# Antibody substitutions against an Anaerolineaceae SCP2 domain-containing protein

The target was an SCP2 domain-containing protein from an Anaerolineaceae bacterium.

Target sequence: MTDFNTLINSLPGMVDAEDIKDLNGRIQFNLTGQGGGEWGVVLDDGKVSVNQGVMTQPQLTVKTSTEIAEKLLSGKVNPMMAFMTGKIKVSGDMALGMKLFNLLKQ

Starting antibody Fv, numbered sequentially along each chain: VH: EVQLVESGGGLVQPGGSLRLSCAASGYSLRFPFIHWVRQAPGKGLEWIGGIHRFFGETIFSPKFKGRFTISADTSKNTAYLQMNSLRAEDTAVYYCARQSGLRYIRYWGQGTLVTVSS VL: DIQMTQSPSSLSASVGDRVTITCRASSSSLGGVHHWYQQKPGKAPKLLIYSADYRQSGVPSRFSGSRSGTDFTLTISSLQPEDFATYYCQQYEFESAWITFGQGTKVEIK

Co-folded model of the target and the binder:
């Protein structure tokens, strides 16, 4: 089983900086299920940093299961369908949320 | 700058085997899907399959499952396509390609020619 | 069975012409995303348009993509000499993670 701490800390290497350089923000990820937990992600001018735990004043909070997160990162689930069916719950800054959704759809 | 260089192509007899290599530079192969795509002379692009190094997952087109194997060695920043029981119809230029984001291919190698002929 | 049908399979055009290429997925792949590639003889394919209408960096503005329902269109507004090439659409299907290419559209000098 993939260690989600290792997976989430590897996110900076999984995206091209060109695709995220206009995406800035503080995002809290809360994952349920086996291997789940809480991670704060900061996007700043094409740079991604990840820290375990609950960050202060996130602009966006994303809640989902470890199963859905793995499928999103491996490209096996349609992000729109996961959001519309309630498998991903998002609260906070809608503009940032839509930008993140468009990144995942690509 | 991301670069992908294929090697290992050449002339092989029917029934033979060949291993193609895809050496990456400018980025780590640790996480993105690496895909193999081939193109027979005068024909269109044909996706063979891909591997996501971190998840350890290999995905194949149904057409190619069984005779071809895809692997990667992260310490060498290299992906491989192992081809067995080669046939004349496997004659093609073989490209490796790096998936960007989760869904499209931005970086392509220049291809390596495989000719299967007696 | 997932297939991408490009139309037309070939066309002849003159410099300055407006060119339109259409791609339609089979019904089983309607939930995927679509991309466009250009390939010149002896060269690897080159990404032009991703996610239906986003232009890749360095691609001239005469190239555009659009969608209407299940049809995806690549348009070249004023064809240039360097645009004579073969164009491929590509779909990515989420559930299978399969990649499917259209058969290609060859754009030739009239």
């Amino acid at each position: 089983m993939t260690d989600f701490n290792t997976l989430i800390n590897s996110l900076p290497g999984m995206v091209d900086a060109e695709d995220i350089k206009d995406l800035n923000g503080r995002i809290q990820f809360n994952l349920t299920g086996q291997g789940g937990g809480e991670w704060g992600v900061v996007l700043d001018d094409g740079k991604v940093s990840v820290n375990q735990g609950v960050m202060t004043q996130p602009q966006l909070t994303v809640k989902t299961s470890t199963e859905i997160a793995e499928k999103l990162l491996s490209g096996k689930v349609n992000p729109m369908m996961a959001f519309m069916t309630g498998k991903i719950k998002v609260s906070g800054d809608m503009a940032l949320g839509m930008k993140l959704f468009n990144l995942l759809k690509q | 700058e991301v670069q992908l260089v294929e090697s290992g192509g050449g002339l092989v007899q029917p029934g033979g085997s060949l291993r193609l290599s895809c050496a990456a530079s400018g980025y780590s192969l640790r996480f993105p899907f690496i895909h193999w795509v081939r193109q027979a002379p005068g024909k269109g692009l044909e996706w063979i399959g891909g591997i996501h190094r971190f998840f350890g997952e290999t995905i194949f087109s149904p057409k190619f499952k069984g005779r071809f194997t895809i692997s990667a060695d992260t310490s060498k920043n290299t992906a491989y396509l192992q081809m067995n029981s080669l046939r004349a119809e496997d004659t093609a230029v073989y490209y490796c390609a790096r998936q960007s984001g989760l869904r499209y291919i931005r970086y392509w190698g220049q291809g390596t020619l495989v000719t299967v002929s007696s | 069975d997932i297939q991408m049908t490009q139309s037309p399979s070939s066309l002849s055009a003159s410099v300055g012409d407006r060119v339109t290429i259409t791609c339609r997925a089979s019904s089983s792949s309607l939930g995927g995303v679509h991309h466009w590639y250009q390939q010149k003889p002896g060269k690897a394919p080159k990404l032009l348009i991703y996610s239906a209408d986003y232009r890749q960096s360095g691609v001239p503005s005469r190239f555009s993509g659009s969608r209407s329902g299940t049809d995806f269109t690549l348009t070249i507004s004023s064809l240039q000499p360097e645009d004579f090439a073969t164009y491929y659409c590509q779909q990515y299907e989420f559930e299978s993670a399969w990649i499917t290419f259209g058969q290609g559209t060859k754009v030739e000098i009239k």

All structures and binding outcomes here were predicted computationally, not measured.

## The CDR3 loops and CDR-H1

Computationally, the variant carrying heavy-chain p.Arg30Ser, p.Arg103Trp and p.Tyr104Glu bound less well than the starting design, which remained the running best. These substitutions made CDR-H1 and CDR-H3 more negative, but neither antibody could be placed reliably on the target, so no contact explained the result.

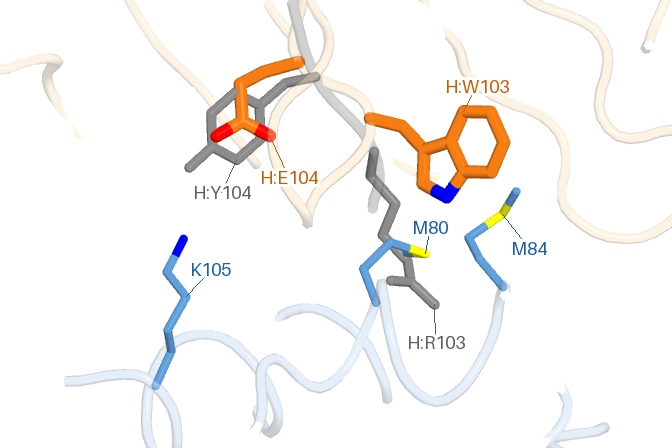
Heavy-chain p.Arg103Trp and p.Tyr104Glu, with the old binder overlaid on the new pose: old side chains gray, new ones orange, and target Met80, Met84 and Lys105 blue. Only one of the repeated predictions is pictured each time, with dashes for its possible hydrogen bonds; the text goes by what most predictions agree on, which may be fewer bonds.

Heavy-chain p.Leu102Asn with light-chain p.Tyr54Asn and p.Glu95Asp likely made a looser binder than the running best. Polar amides replaced larger, more hydrophobic side chains in CDR-H3 and CDR-L2. The binding geometry stayed uncertain, leaving the cause open.

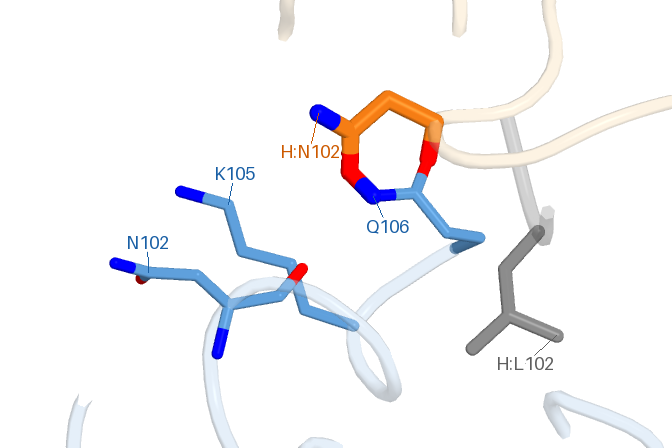
Heavy-chain p.Leu102Asn with target Asn102, Lys105 and Gln106, the old binder overlaid on the new pose.

According to the prediction, heavy-chain p.Pro32Phe with light-chain p.Glu95Asp made the antibody better at holding the target. The new CDR-H1 ring lay against target Gly13, Met14 and Val15, while the aspartate found no consistent partner. Phenylalanine plausibly gave this largely nonpolar patch a broad surface to rest on, though its effect was not isolated. Both substitutions were carried forward.

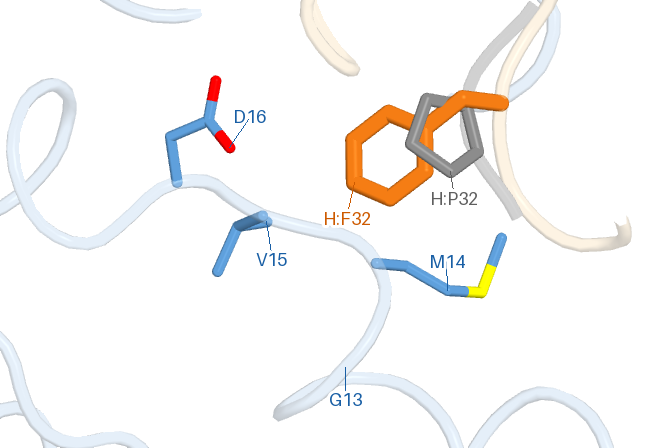
Heavy-chain p.Pro32Phe with target Gly13, Met14, Val15 and Asp16.

## The light-chain edge

Next came light-chain p.Ser57Thr and p.Asp95Leu, and the modelled hold was neither tighter nor looser. Light-chain Ser57 had grazed target Glu18 and Lys21; the threonine and neighboring light-chain Gln56 both hydrogen-bonded to that glutamate. The leucine only brushed target Lys76. Such hydrogen bonds may do little more than replace bonds to water. Neither substitution was kept.

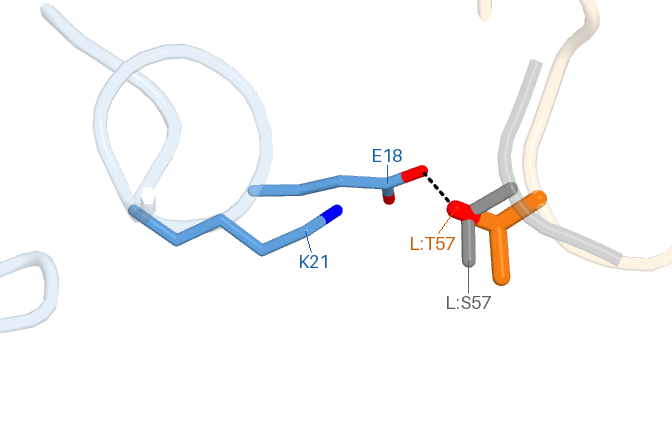
Light-chain p.Ser57Thr with target Glu18 and Lys21.

Computationally, the variant with heavy-chain p.Leu102Ala and light-chain p.His35Tyr and p.Ser57Tyr bound comparably to the running best, which stayed in place. The alanine gave up faint contacts with target Leu104 and Gln106, and the tyrosines merely skimmed target Gln106 and Glu18, respectively. Light-chain Gln56 again bonded to target Glu18, while heavy-chain Phe32 lost its packing against target Gly13. The substituted positions appeared peripheral at this stage.

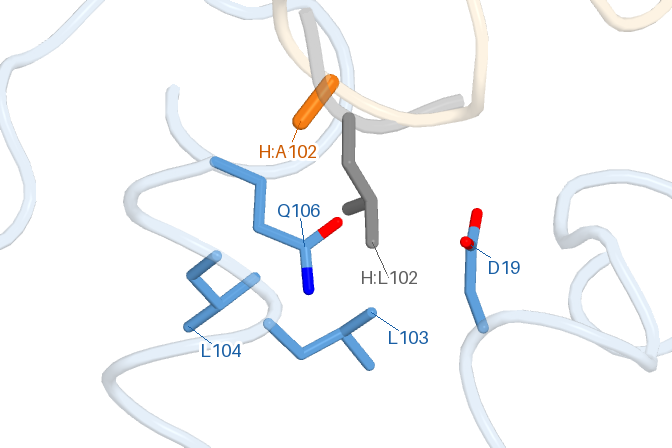
Heavy-chain p.Leu102Ala with target Asp19, Leu103, Leu104 and Gln106.

Light-chain p.Gly31Asn, p.Tyr54Asn and p.Ala97Ile likely made a tighter binder, and this became the running best. Where the CDR-L1 glycine had hardly reached target Asn78, light-chain Asn31 hydrogen-bonded to it, a natural pairing because amides both donate and accept. Light-chain Asn54 lost the tyrosine's glancing contacts with target Asn102 and Gln106, the isoleucine had no stable partner, and heavy-chain Arg106 stopped packing against target Glu18. The new bond was the most visible explanation, but it was never tested alone.

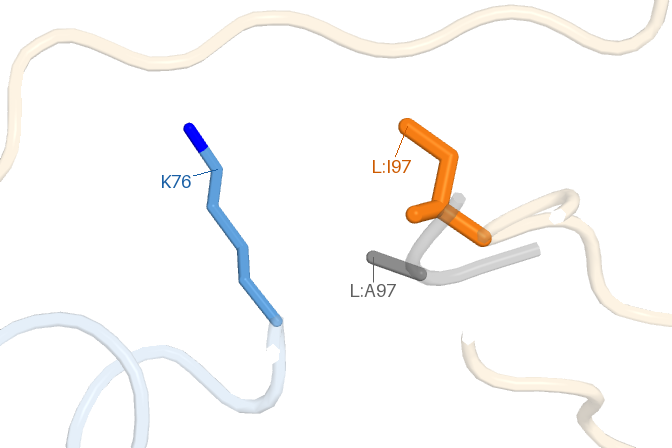
Light-chain p.Ala97Ile with target Lys76.

## CDR-H3 and the target's acidic patch

With heavy-chain p.Phe31Ser, p.Ser100Arg and p.Leu102Ser, the predicted hold was far looser. Heavy-chain Phe31 had covered target Ser10, Gly13 and Met14, and serine lost all of that. Heavy-chain Ser102 kept only faint contacts where leucine had rested on target Gln106, and heavy-chain Phe32 left target Val15.

Heavy-chain Arg100 reached farther than serine, forming a salt bridge to target Asp19 and a hydrogen bond to target Gln106, and light-chain Phe94 gained packing against target Lys76. However, heavy-chain Arg106 lost its salt bridges to target Asp16 and Asp19, suggesting that the arginines competed for one acidic patch. The variant was dropped.

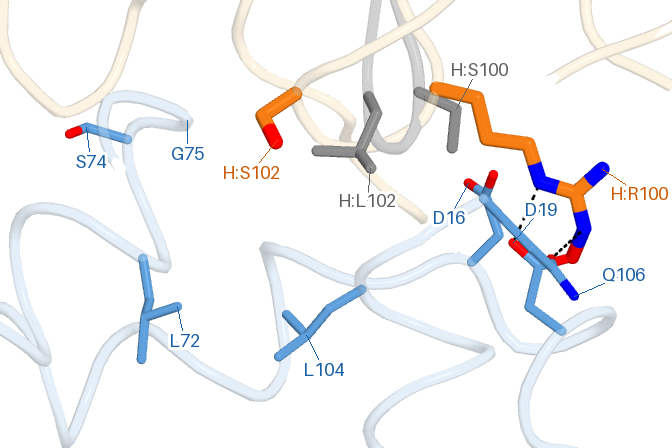
Heavy-chain p.Leu102Ser and p.Ser100Arg with target Asp16, Asp19, Leu72, Ser74, Gly75 and Gln106.

According to the prediction, heavy-chain p.Phe33Met and p.Ser100Leu with light-chain p.Tyr50Gly made the antibody worse at holding the target. The methionine lost a slight contact with target Ser74, and the leucine, like serine, only grazed target Asp16 and Asp19. Glycine removed a framework ring that had lain against target Gln106. Heavy-chain Phe32 and Phe55 also lost their packing against target Val15 and Met14, respectively, so the cost was probably spread across the interface. Nothing was kept.

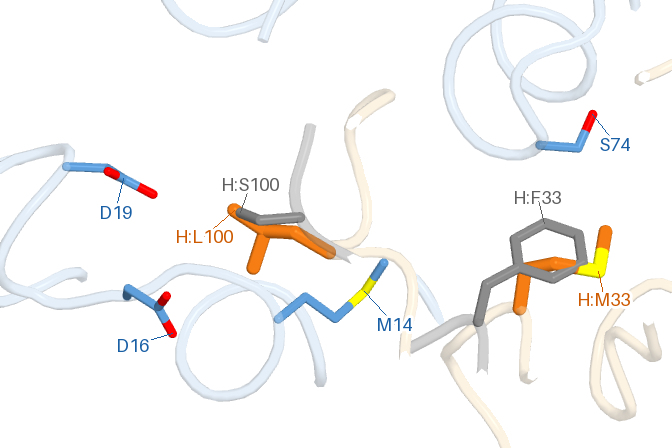
Heavy-chain p.Ser100Leu and p.Phe33Met with target Met14, Asp16, Asp19 and Ser74.

Computationally, the variant carrying heavy-chain p.Leu102Asn and p.Arg103Phe bound less well than the running best and was set aside. The asparagine kept leucine's contact with target Gln106 and added target Leu103. The phenylalanine settled against target Gly75 and Leu104, where arginine had only brushed the glycine. These gains did not explain the outcome, although placing an amide against a leucine may have carried a desolvation cost.

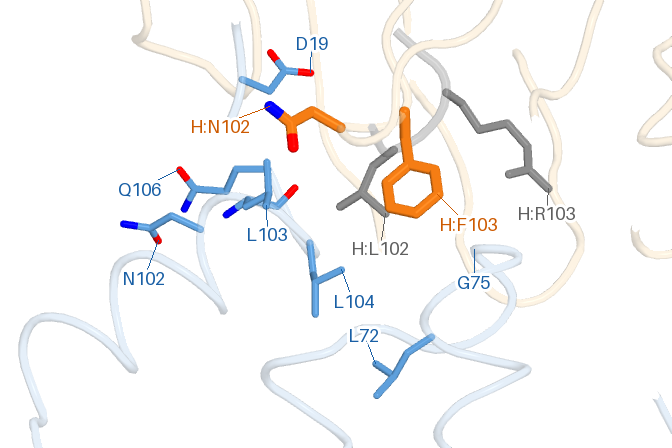
Heavy-chain p.Leu102Asn and p.Arg103Phe with target Gly75, Leu103, Leu104 and Gln106, the old binder overlaid on the new pose.

## Around target Met14, Leu73 and Ser74

For heavy-chain p.Phe54Met, p.Ser100Asn and p.Gly101Asn, the computed hold was about the same, and the running best stood. The CDR-H2 ring had spanned target Thr2, Thr6, Leu7, Ser10 and Met14; methionine retained only Leu7 and Met14. From previously little-used positions, heavy-chain Asn100 hydrogen-bonded to target Asp19 and heavy-chain Asn101 to the target Met14 backbone, while heavy-chain Leu102 left target Gln106. Polar gains may have offset lost packing.

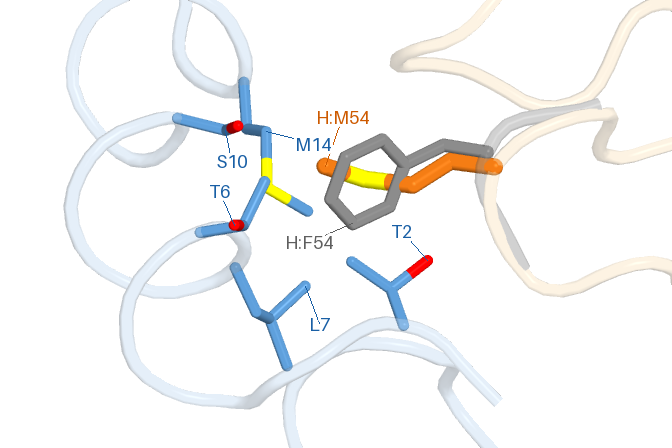
Heavy-chain p.Phe54Met with target Thr2, Thr6, Leu7, Ser10 and Met14.

According to the prediction, heavy-chain p.Phe33Trp, p.Glu57Lys and p.Gly101Leu made the antibody better at holding the target, and all were carried forward. Tryptophan, which has a ring NH that phenylalanine lacks, turned a marginal contact with target Ser74 into a hydrogen bond to its backbone. Leucine met target Leu73, adding a hydrophobic contact where glycine had none. The lysine only grazed target Ser74 and gave up glutamate's salt bridge to target Lys76.

Packing also shifted elsewhere, toward target Glu18, Gly75 and Lys76 and away from Val15 and Gln106. A closer fit along target residues 73 to 76 plausibly outweighed the lost charge pair.

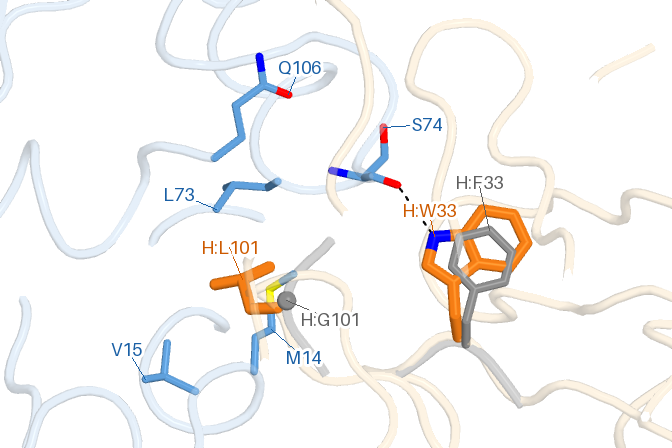
Heavy-chain p.Gly101Leu and p.Phe33Trp with target Met14, Val15, Leu73, Ser74 and Gln106.

## The target's Gly75 to Pro79 stretch and N-terminal region

Heavy-chain p.Tyr107Lys with light-chain p.Ser29Leu and p.Phe94Thr likely made a far looser binder than the running best. The first two removed only slight contacts with target Asp16 and Gln106. In CDR-L3, the phenylalanine had stretched across target Lys76, Val77, Asn78 and Pro79, whereas the shorter threonine reached only Lys76 and Val77. Heavy-chain Arg103 also lost its hold on target Leu72 and Gly75. Uncovering this stretch was a likely cause, and the variant was discarded.

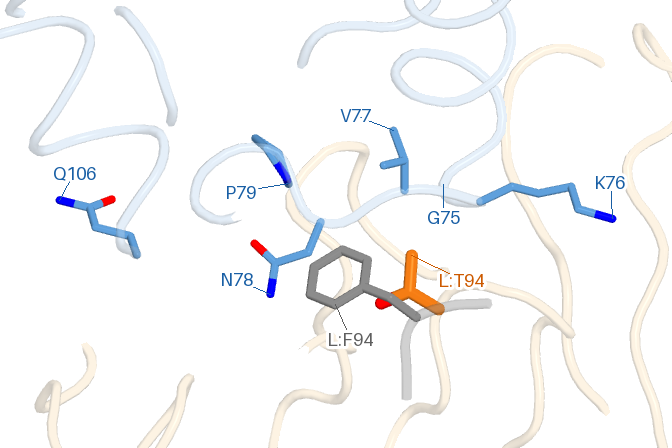
Light-chain p.Phe94Thr with target Gly75, Lys76, Val77, Asn78 and Pro79.

With heavy-chain p.Phe31Tyr and p.Arg103Tyr plus light-chain p.Ser51Glu, the modelled hold was looser, so none was kept. Heavy-chain Tyr31 preserved phenylalanine's contacts. Heavy-chain Tyr103 lay on target Pro79, giving up arginine's bond to the target Leu72 backbone and its packing against Gly75. The glutamate traded serine's contact with target Gln106 for a salt bridge to target Lys105. The whole antibody shifted, and heavy-chain Leu101 and Leu102 left target Leu73, Asp19 and Leu103 for Leu104 and Pro79, making blame hard to assign.

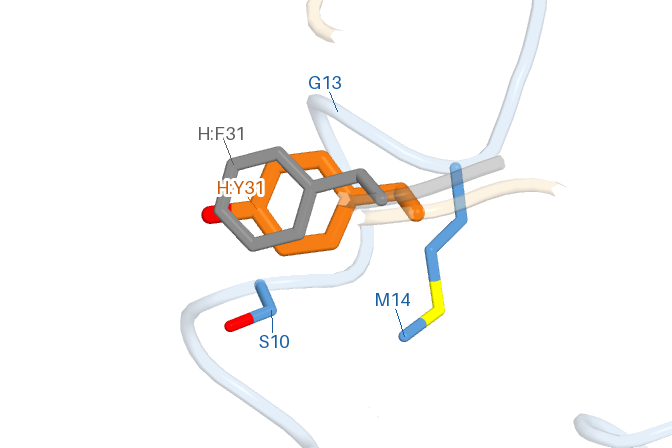
Heavy-chain p.Phe31Tyr with target Ser10, Gly13 and Met14.

Computationally, the variant carrying heavy-chain p.Phe54Leu and light-chain p.Ser51Asp and p.Tyr92His bound comparably to the running best and was not adopted. The phenylalanine had covered target Thr2, Thr6, Leu7 and Ser10; leucine met Leu7 and Met14 and bonded to Thr2 through its own backbone. The aspartate paired with target Lys105, while histidine lost tyrosine's packing and hydrogen bond at target Gly75. Among other rearrangements, heavy-chain Arg103 switched its bond from the backbone of target Leu72 to that of Gly75, perhaps compensating.

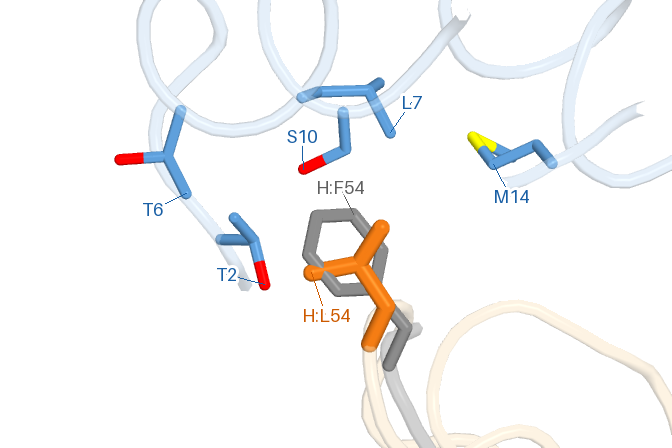
Heavy-chain p.Phe54Leu with target Thr2, Thr6, Leu7, Ser10 and Met14.

Heavy-chain p.Phe31Leu and p.Arg103Phe with light-chain p.Leu30Ile likely made a tighter binder, and all were kept. Heavy-chain Leu31 still covered target Gly13 and Met14, though no longer Ser10. Heavy-chain Phe103 exchanged arginine's contacts for target Pro79, and aromatic rings often sit well against proline. The isoleucine lost a backbone hydrogen bond to target Gln106, only grazing it and Asn78. Contacts alone did not account for the gain. Heavy-chain p.Arg103Phe had also appeared in a losing variant, so its value probably depended on its neighbors.

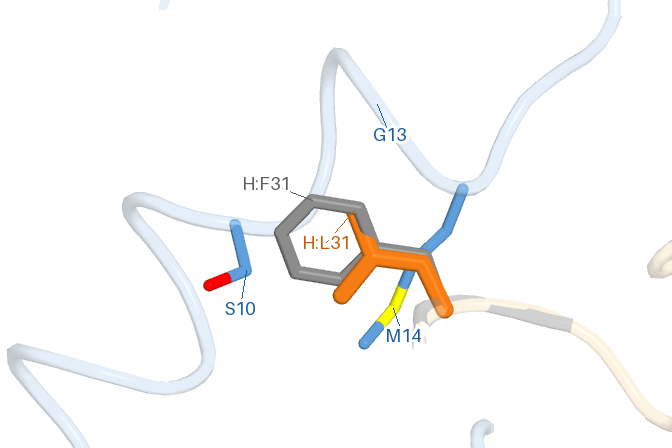
Heavy-chain p.Phe31Leu with target Ser10, Gly13 and Met14.

## The interface as a whole

That variant was the best overall, with a confidently modelled interface and far better predicted binding than the start.

Final sequence: VH: EVQLVESGGGLVQPGGSLRLSCAASGYSLRLFWIHWVRQAPGKGLEWIGGIHRFFGKTIFSPKFKGRFTISADTSKNTAYLQMNSLRAEDTAVYYCARQSLLFYIRYWGQGTLVTVSS VL: DIQMTQSPSSLSASVGDRVTITCRASSSSINGVHHWYQQKPGKAPKLLIYSADNRQSGVPSRFSGSRSGTDFTLTISSLQPEDFATYYCQQYEFDSIWITFGQGTKVEIK

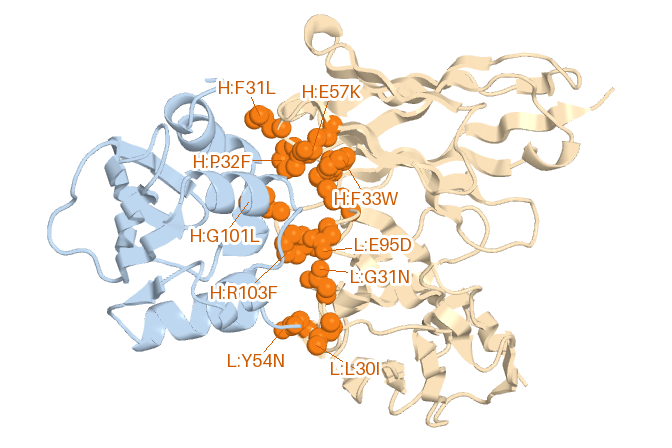
The final complex, with the target pale blue, the antibody pale orange and side chains that differ from the start as orange spheres.

The predictions favored hydrophobic cover around target Leu7, Gly13, Met14 and Leu73, supplied by heavy-chain Leu31, Phe32, Phe54, Phe55 and Leu101. Variants with methionine or leucine at heavy-chain position 54 fared comparably.

From target Ser74 to Pro79, they favored bulky side chains (heavy-chain Phe103, light-chain Phe94 and Ile97) alongside hydrogen bonds. Heavy-chain Trp33 and light-chain Tyr92 bonded to the target backbone, light-chain Asn31 to target Asn78, and the backbone of light-chain Asp95 to target Lys76.

Complementary charges completed the modelled interface. Heavy-chain Arg98 and Arg106, helped by Tyr104, met the acidic patch at target Asp16 and Asp19, and light-chain Asp53 paired with target Lys105.

Because substitutions came in groups, what to avoid remained an inference. The predictions disfavored variants with small polar residues at heavy-chain 31 or light-chain 94, an extra arginine at heavy-chain 100, polar replacements for heavy-chain Leu102, or glycine at light-chain 50. New hydrogen bonds and salt bridges did not reliably improve predicted binding, especially when existing packing was lost.